The target is a ubiquitin-like domain-containing protein from a eukaryote.

Target sequence: MSPGRLRLRGGTLIKIRTLTGREIELDIDPSISFKHVKELIEEKEGIPPAQQRLLFSGKQMTDDKTVSDYKIEGGCTLHLILALRGGEFSAPDMEMSKRVNTPYGFDSFLNEGSSA

Starting binder: SPEEDEEDRELARYLKMMVRILKRNAHKSPLPRRMYEHFKEVAREVRKYIKEKKRRQALASGHHHQ

Nothing here was measured in an experiment: all structures and effects on binding are computational predictions.

## Position 14

What happens when Y14L puts a leucine in the binder's first helix? The edit is predicted to weaken binding. Tyr14 lies against the target's Ile81, Leu82 and Leu84 and hydrogen-bonds to the Leu82 backbone. Leucine has neither the ring nor the hydroxyl, a likely cause, though this candidate cannot be placed reliably on the target.

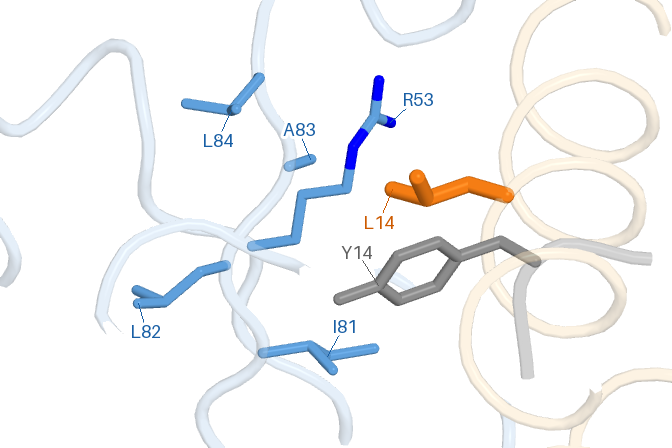
Y14L near target Ile81, Leu82 and Leu84, with the old side chain in gray, the new one in orange and target residues in blue. Dashes in these pictures mark polar contacts in a single prediction; a bond that most other predictions lack is treated as absent in the text.

## Positions 10 and 46

How does the starting design take two shorter side chains, E10D/V46A? Predicted binding weakens. Glu10, in helix 1, has no stable partner at this stage, while Val46, in helix 2, rests on target Gly58. Alanine may leave that glycine uncovered, but the new pose is uncertain and either edit could be responsible.

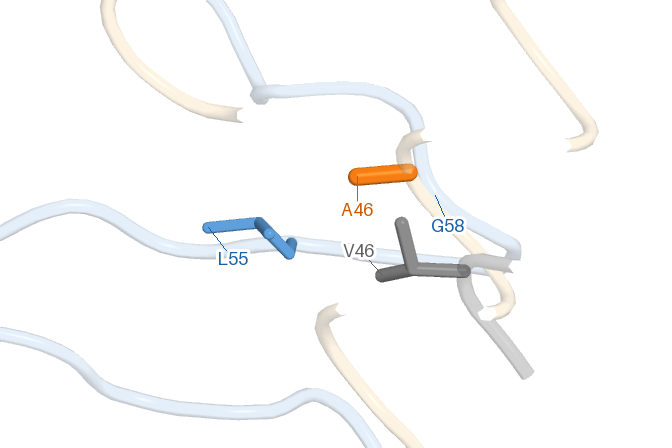
V46A with target Leu55 and Gly58.

## Positions 18 and 28

What about M18R/K28H, both in helix 1? This pair is predicted to weaken binding. Met18 only grazes target Leu84, and Lys28 makes no lasting contact. With so little to lose and no dependable pose for the candidate, the contacts do not explain the result.

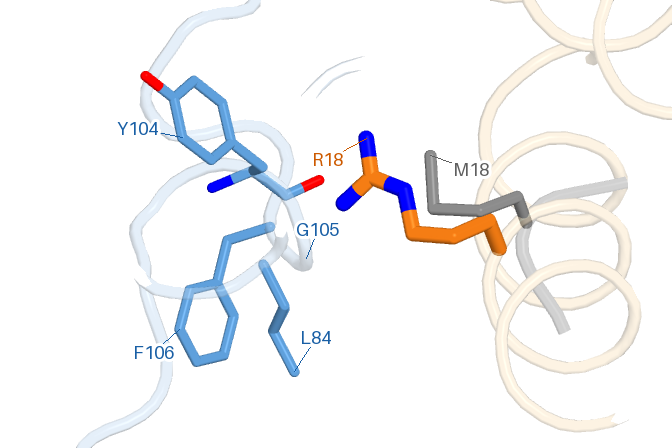
M18R with target Leu84, Tyr104 and Phe106.

## Position 11

Does an aromatic ring suit helix 1 in L11F? Binding is expected to be weaker, so the starting design remains the running best. Leu11 makes a nonpolar contact with target Leu55. The bulkier, flatter phenylalanine may fit that spot poorly, although its modelled position is too uncertain to tell.

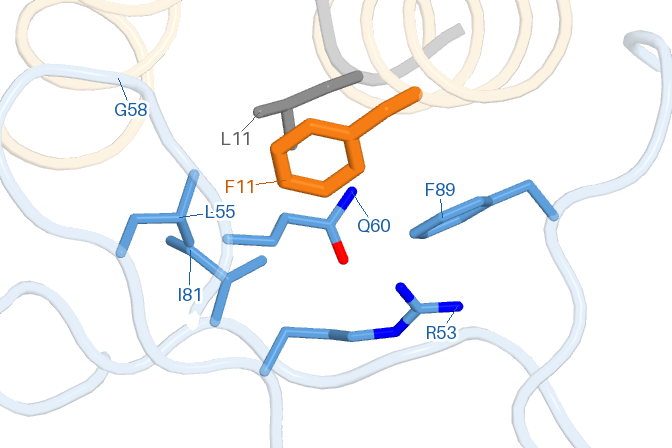
L11F with target Arg53, Leu55, Gln60 and Ile81.

## Position 45

What comes of E45I, which trades a charge in helix 2 for a branched hydrocarbon? It is predicted to strengthen binding greatly, and this candidate becomes the running best. Glu45 hydrogen-bonds to target His79, whereas Ile45 sits against target Ser57.

The binder also shifts. Its Arg34 reaches target Thr20, and its His38 exchanges a hydrogen bond to target His79 for one to the backbone of target Leu80. The benefit may come from this new seating, and from no longer having to strip water from a carboxylate.

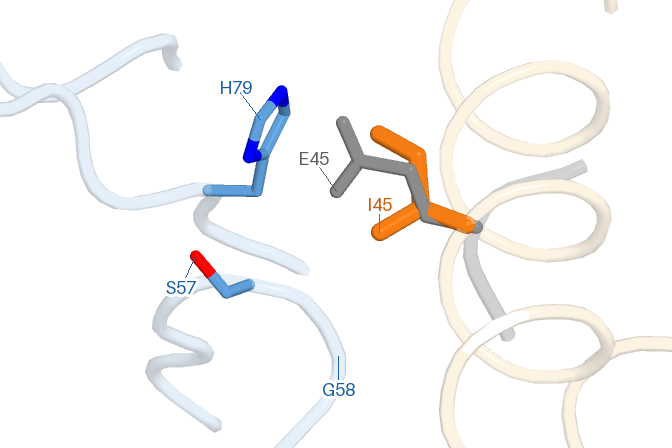
E45I with target Ser57, Gly58 and His79.

## Serine at position 38

How does H38S, a smaller polar residue in helix 2, fare? Computed binding is far weaker. His38 touches target Arg17, Thr18, Leu19, Gly21 and His79, and bridges two strands through hydrogen bonds to the Thr18 and Leu80 backbones. Serine reaches only Leu19, touching it and bonding to its backbone.

As the pose moves, binder Tyr14 stops packing against target Leu82, and binder Leu15 and Phe39 leave target Ile81. The histidine seems to hold much of the interface in register.

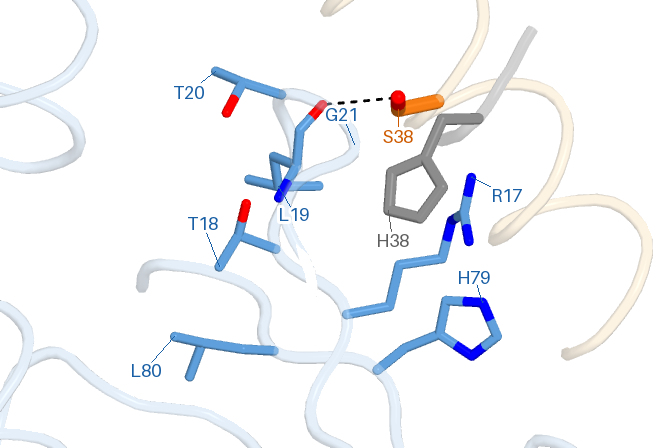
H38S with target Arg17, Thr18, Leu19, His79 and Leu80.

## Position 25

What does N25I do in helix 1? It is predicted to weaken binding. Asn25 has no regular partner here, while Ile25 meets target Phe109, as binder Pro32 now does too. Target His79 gains contact with binder Ile45 and loses it with binder His38. These changes offer no clear explanation, but they show that an added hydrophobic contact need not pay off.

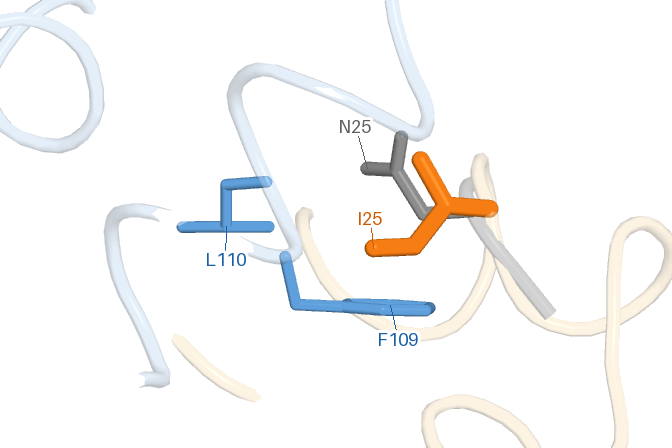
N25I with target Phe109 and Leu110, the old binder overlaid on the new pose.

## Tyrosine at position 39

What difference does one hydroxyl make, added to helix 2 by F39Y? Predicted binding strengthens, and the edit joins E45I in the running best. Tyr39 keeps phenylalanine's contacts with target Leu19 and Ile81 and adds a hydrogen bond to the target's Leu82 backbone. Satisfying a backbone polar group while keeping the ring in place probably explains the gain, even though binder His38 loses touch with target Gly21.

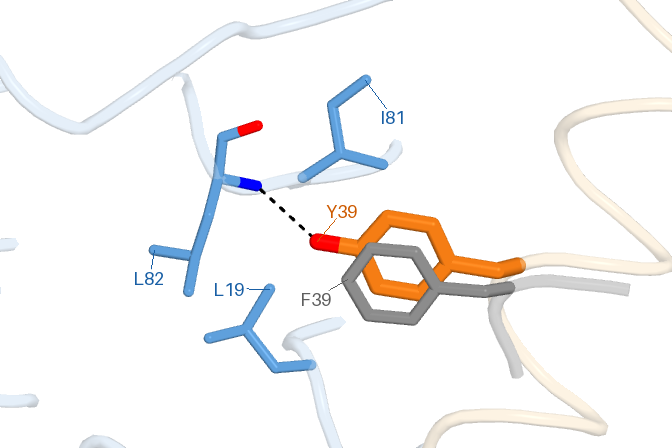
F39Y with target Leu19, Ile81 and Leu82.

## Position 35

What if M35A trims a helix 2 side chain to a methyl group? The edit is predicted to weaken binding. In the running best, Met35 leans on target Leu19. Ala35 touches target Phe106 instead, and binder Met18 parts from target Leu84. Methionine's long, flexible chain probably fills space that alanine cannot.

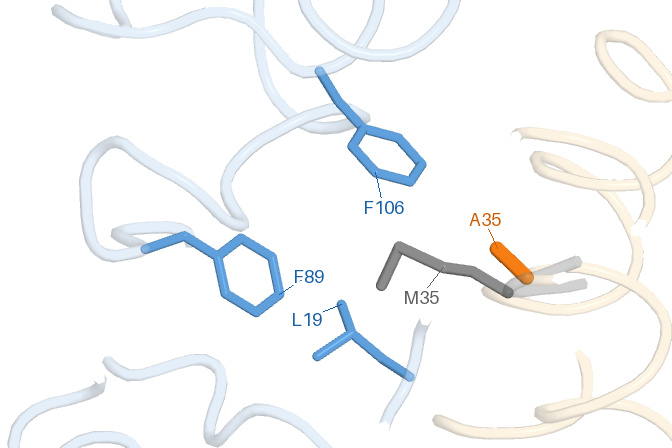
M35A with target Leu19, Phe89 and Phe106.

## Positions 31 and 38

How does helix 2 respond to L31E/H38F? Modelled binding is weaker. Leu31 brushes target Thr20 and Phe109, and in the shifted pose Glu31 makes equally faint contact with target Asp93 and Met94. Phe38 covers much the same surface as histidine, plus target Ile81, but cannot hydrogen-bond to the target's Thr18 and Leu80 backbones. That is a plausible cost, though this candidate cannot separate the two edits.

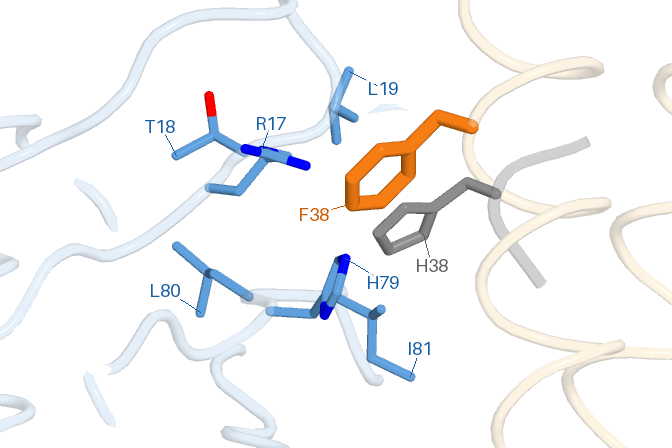
H38F with target Thr18, Leu19, His79, Leu80 and Ile81.

## Positions 9 and 32

What follows from R9E/P32I, one edit in each helix? Together they are predicted to strengthen binding, and both enter the running best. Neither residue at position 9 holds a contact with the target, and Ile32 lies against target Phe109 just as proline does. Elsewhere, binder Tyr14 gains target Arg85, while binder Met18 loses target Leu84.

Replacing proline could steady helix 2, and reversing a charge could suit the target's arginines, but neither edit can be credited alone.

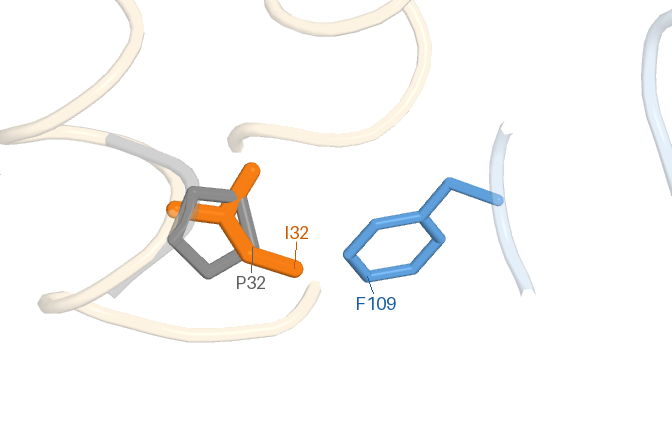
P32I with target Phe109, the old binder overlaid on the new pose.

## Lysine at position 31

What is the effect of a positive charge in helix 2, from L31K? Predicted binding is essentially unchanged, and the running best keeps leucine. Leu31 now contacts target Tyr104, whereas Lys31 contacts target Thr20. Small packing gains at binder His38 and Ile45 may offset losses that include the salt bridge from binder Glu10 to target Arg53 and the bond from binder Tyr14 to the target's Leu84 backbone.

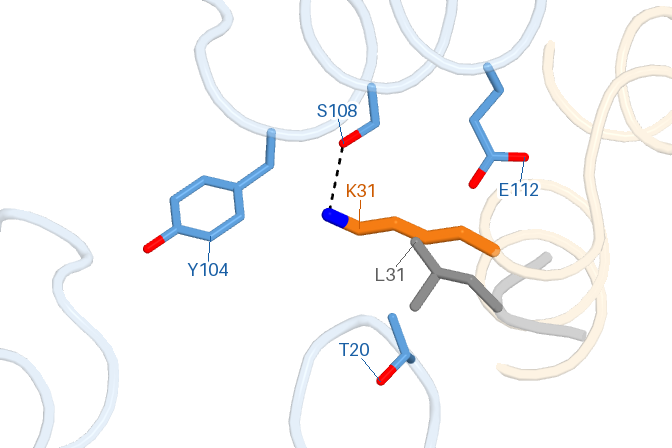
L31K with target Thr20, Tyr104, Ser108 and Glu112.

## Phenylalanine at position 38

What does H38F do on its own? It is predicted to weaken binding. Phenylalanine retains histidine's packing partners and adds target Leu80 and Ile81, yet both backbone hydrogen bonds disappear. The binder moves, and its Tyr14 loses the bond to target Leu84 along with packing against Leu82 and Arg85. Extra nonpolar contact appears to be a poor substitute for histidine's ring nitrogens.

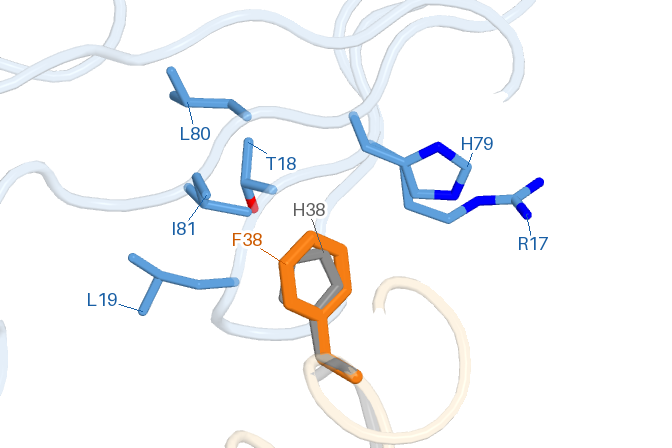
H38F with target Thr18, His79, Leu80 and Ile81, the old binder overlaid on the new pose.

## Positions 34 and 45

How does R34E/I45V, a charge reversal and a small trim in helix 2, compare? Binding is computed to weaken. Both positions keep their target partners, Thr20 for residue 34 and Ser57 for residue 45. Binder His38 picks up target Gly21, and binder Tyr14 lets go of target Arg85. Such similar contacts leave the cause unresolved.

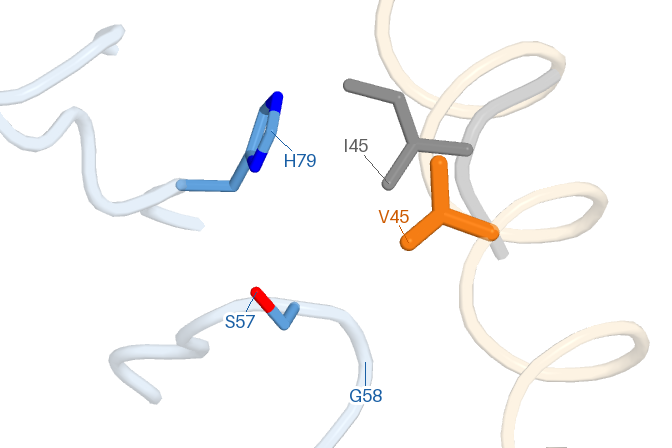
I45V with target Ser57, Gly58 and His79.

## Positions 39 and 49

What happens when Y39F/Y49F turns two helix 2 tyrosines into phenylalanines? The pair is predicted to weaken binding. Phe49 still covers target Gly58 and Lys59. Phe39 touches target Leu19, Ile81 and Leu82 but lacks the bond to the Leu82 backbone. New contacts elsewhere apparently do not compensate. This agrees with the earlier F39Y result, while the effect of Y49F alone stays unknown.

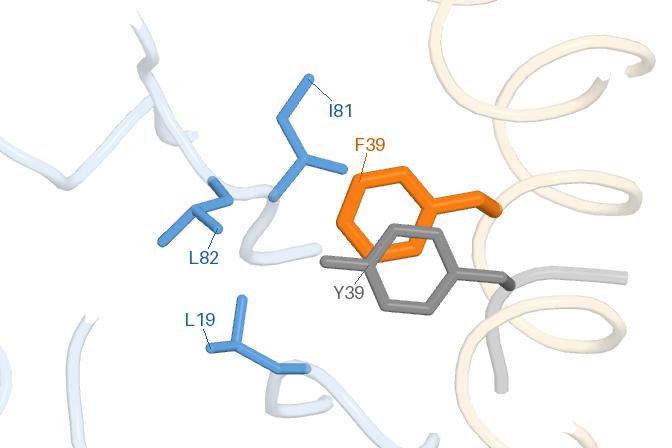
Y39F with target Leu19, Ile81 and Leu82.

## Leucine at position 39

And an aliphatic side chain, with Y39L? Expected binding weakens. Leu39 holds on to target Leu19 but gives up Ile81 and the bond to Leu82. The pose changes too, and binder His38 loses its packing against target Thr18 and its bond to target Leu80. Leucine seems too short for this site and has no polar tip to offer.

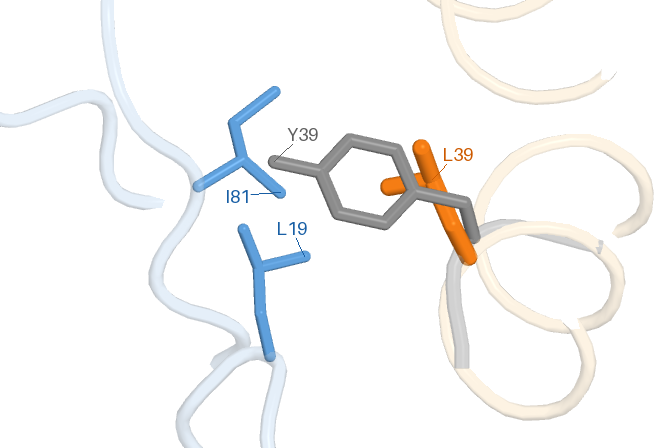
Y39L with target Leu19 and Ile81, the old binder overlaid on the new pose.

## Positions 14 and 38

What results from Y14F/H38Q, which keeps one position aromatic and the other polar? The combination is predicted to weaken binding sharply. Tyr14 runs along target Ile81 through Arg85 and bonds to the Leu82 and Leu84 backbones, while Phe14 touches only Leu84. Gln38 meets target Leu19 and Gly21 without reproducing histidine's hydrogen bonds. Losing backbone anchors on both helices probably explains the drop, though each edit's share is unknown.

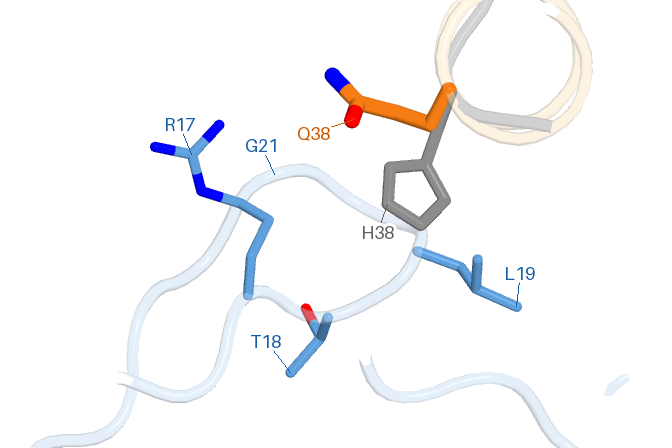
H38Q with target Arg17, Thr18, Leu19 and Gly21.

## What this target wants

The best design overall carries R9E/P32I/F39Y/E45I and is predicted to bind far more strongly than the starting binder, with a confidently modelled interface.

Its sequence: SPEEDEEDEELARYLKMMVRILKRNAHKSPLIRRMYEHYKEVARIVRKYIKEKKRRQALASGHHHQ

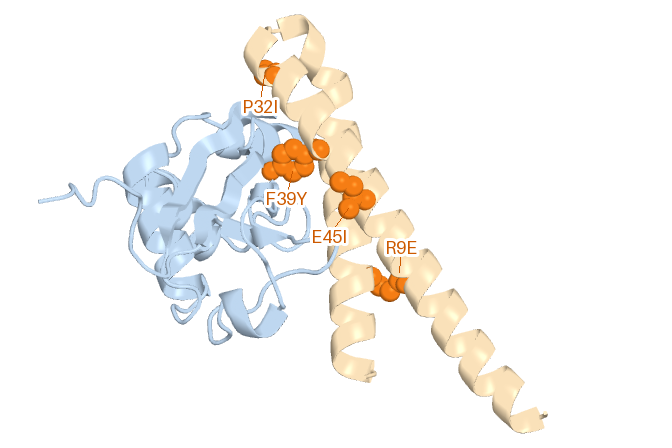
The final complex, with the target in pale blue, the binder in pale orange and side chains that differ from the start as orange spheres.

Above all, the predictions favor rings that both pack against the target and hydrogen-bond to its backbone. Binder Tyr14 bonds to target Leu82 and Leu84, binder His38 to target Thr18 and Leu80, and binder Tyr39 to target Leu82.

Around these anchors, they favor nonpolar side chains of suitable size: leucine at binder position 11 against target Leu55, methionine at 35 near target Leu19 and Phe106, and especially isoleucine over glutamate at 45, beside target Ser57. The binder's Glu9 and Ile32 are supported only as a pair, and the case for keeping its Met18, Arg34 and Val46 also rests on paired edits. Position 31 accepts leucine or lysine about equally.

The predictions argue against shrinking the anchors or removing their polar atoms, enlarging binder Leu11 to phenylalanine, and cutting binder Met35 to alanine. They also discourage adding hydrophobic contact for its own sake, as with isoleucine at 25 or phenylalanine at 38.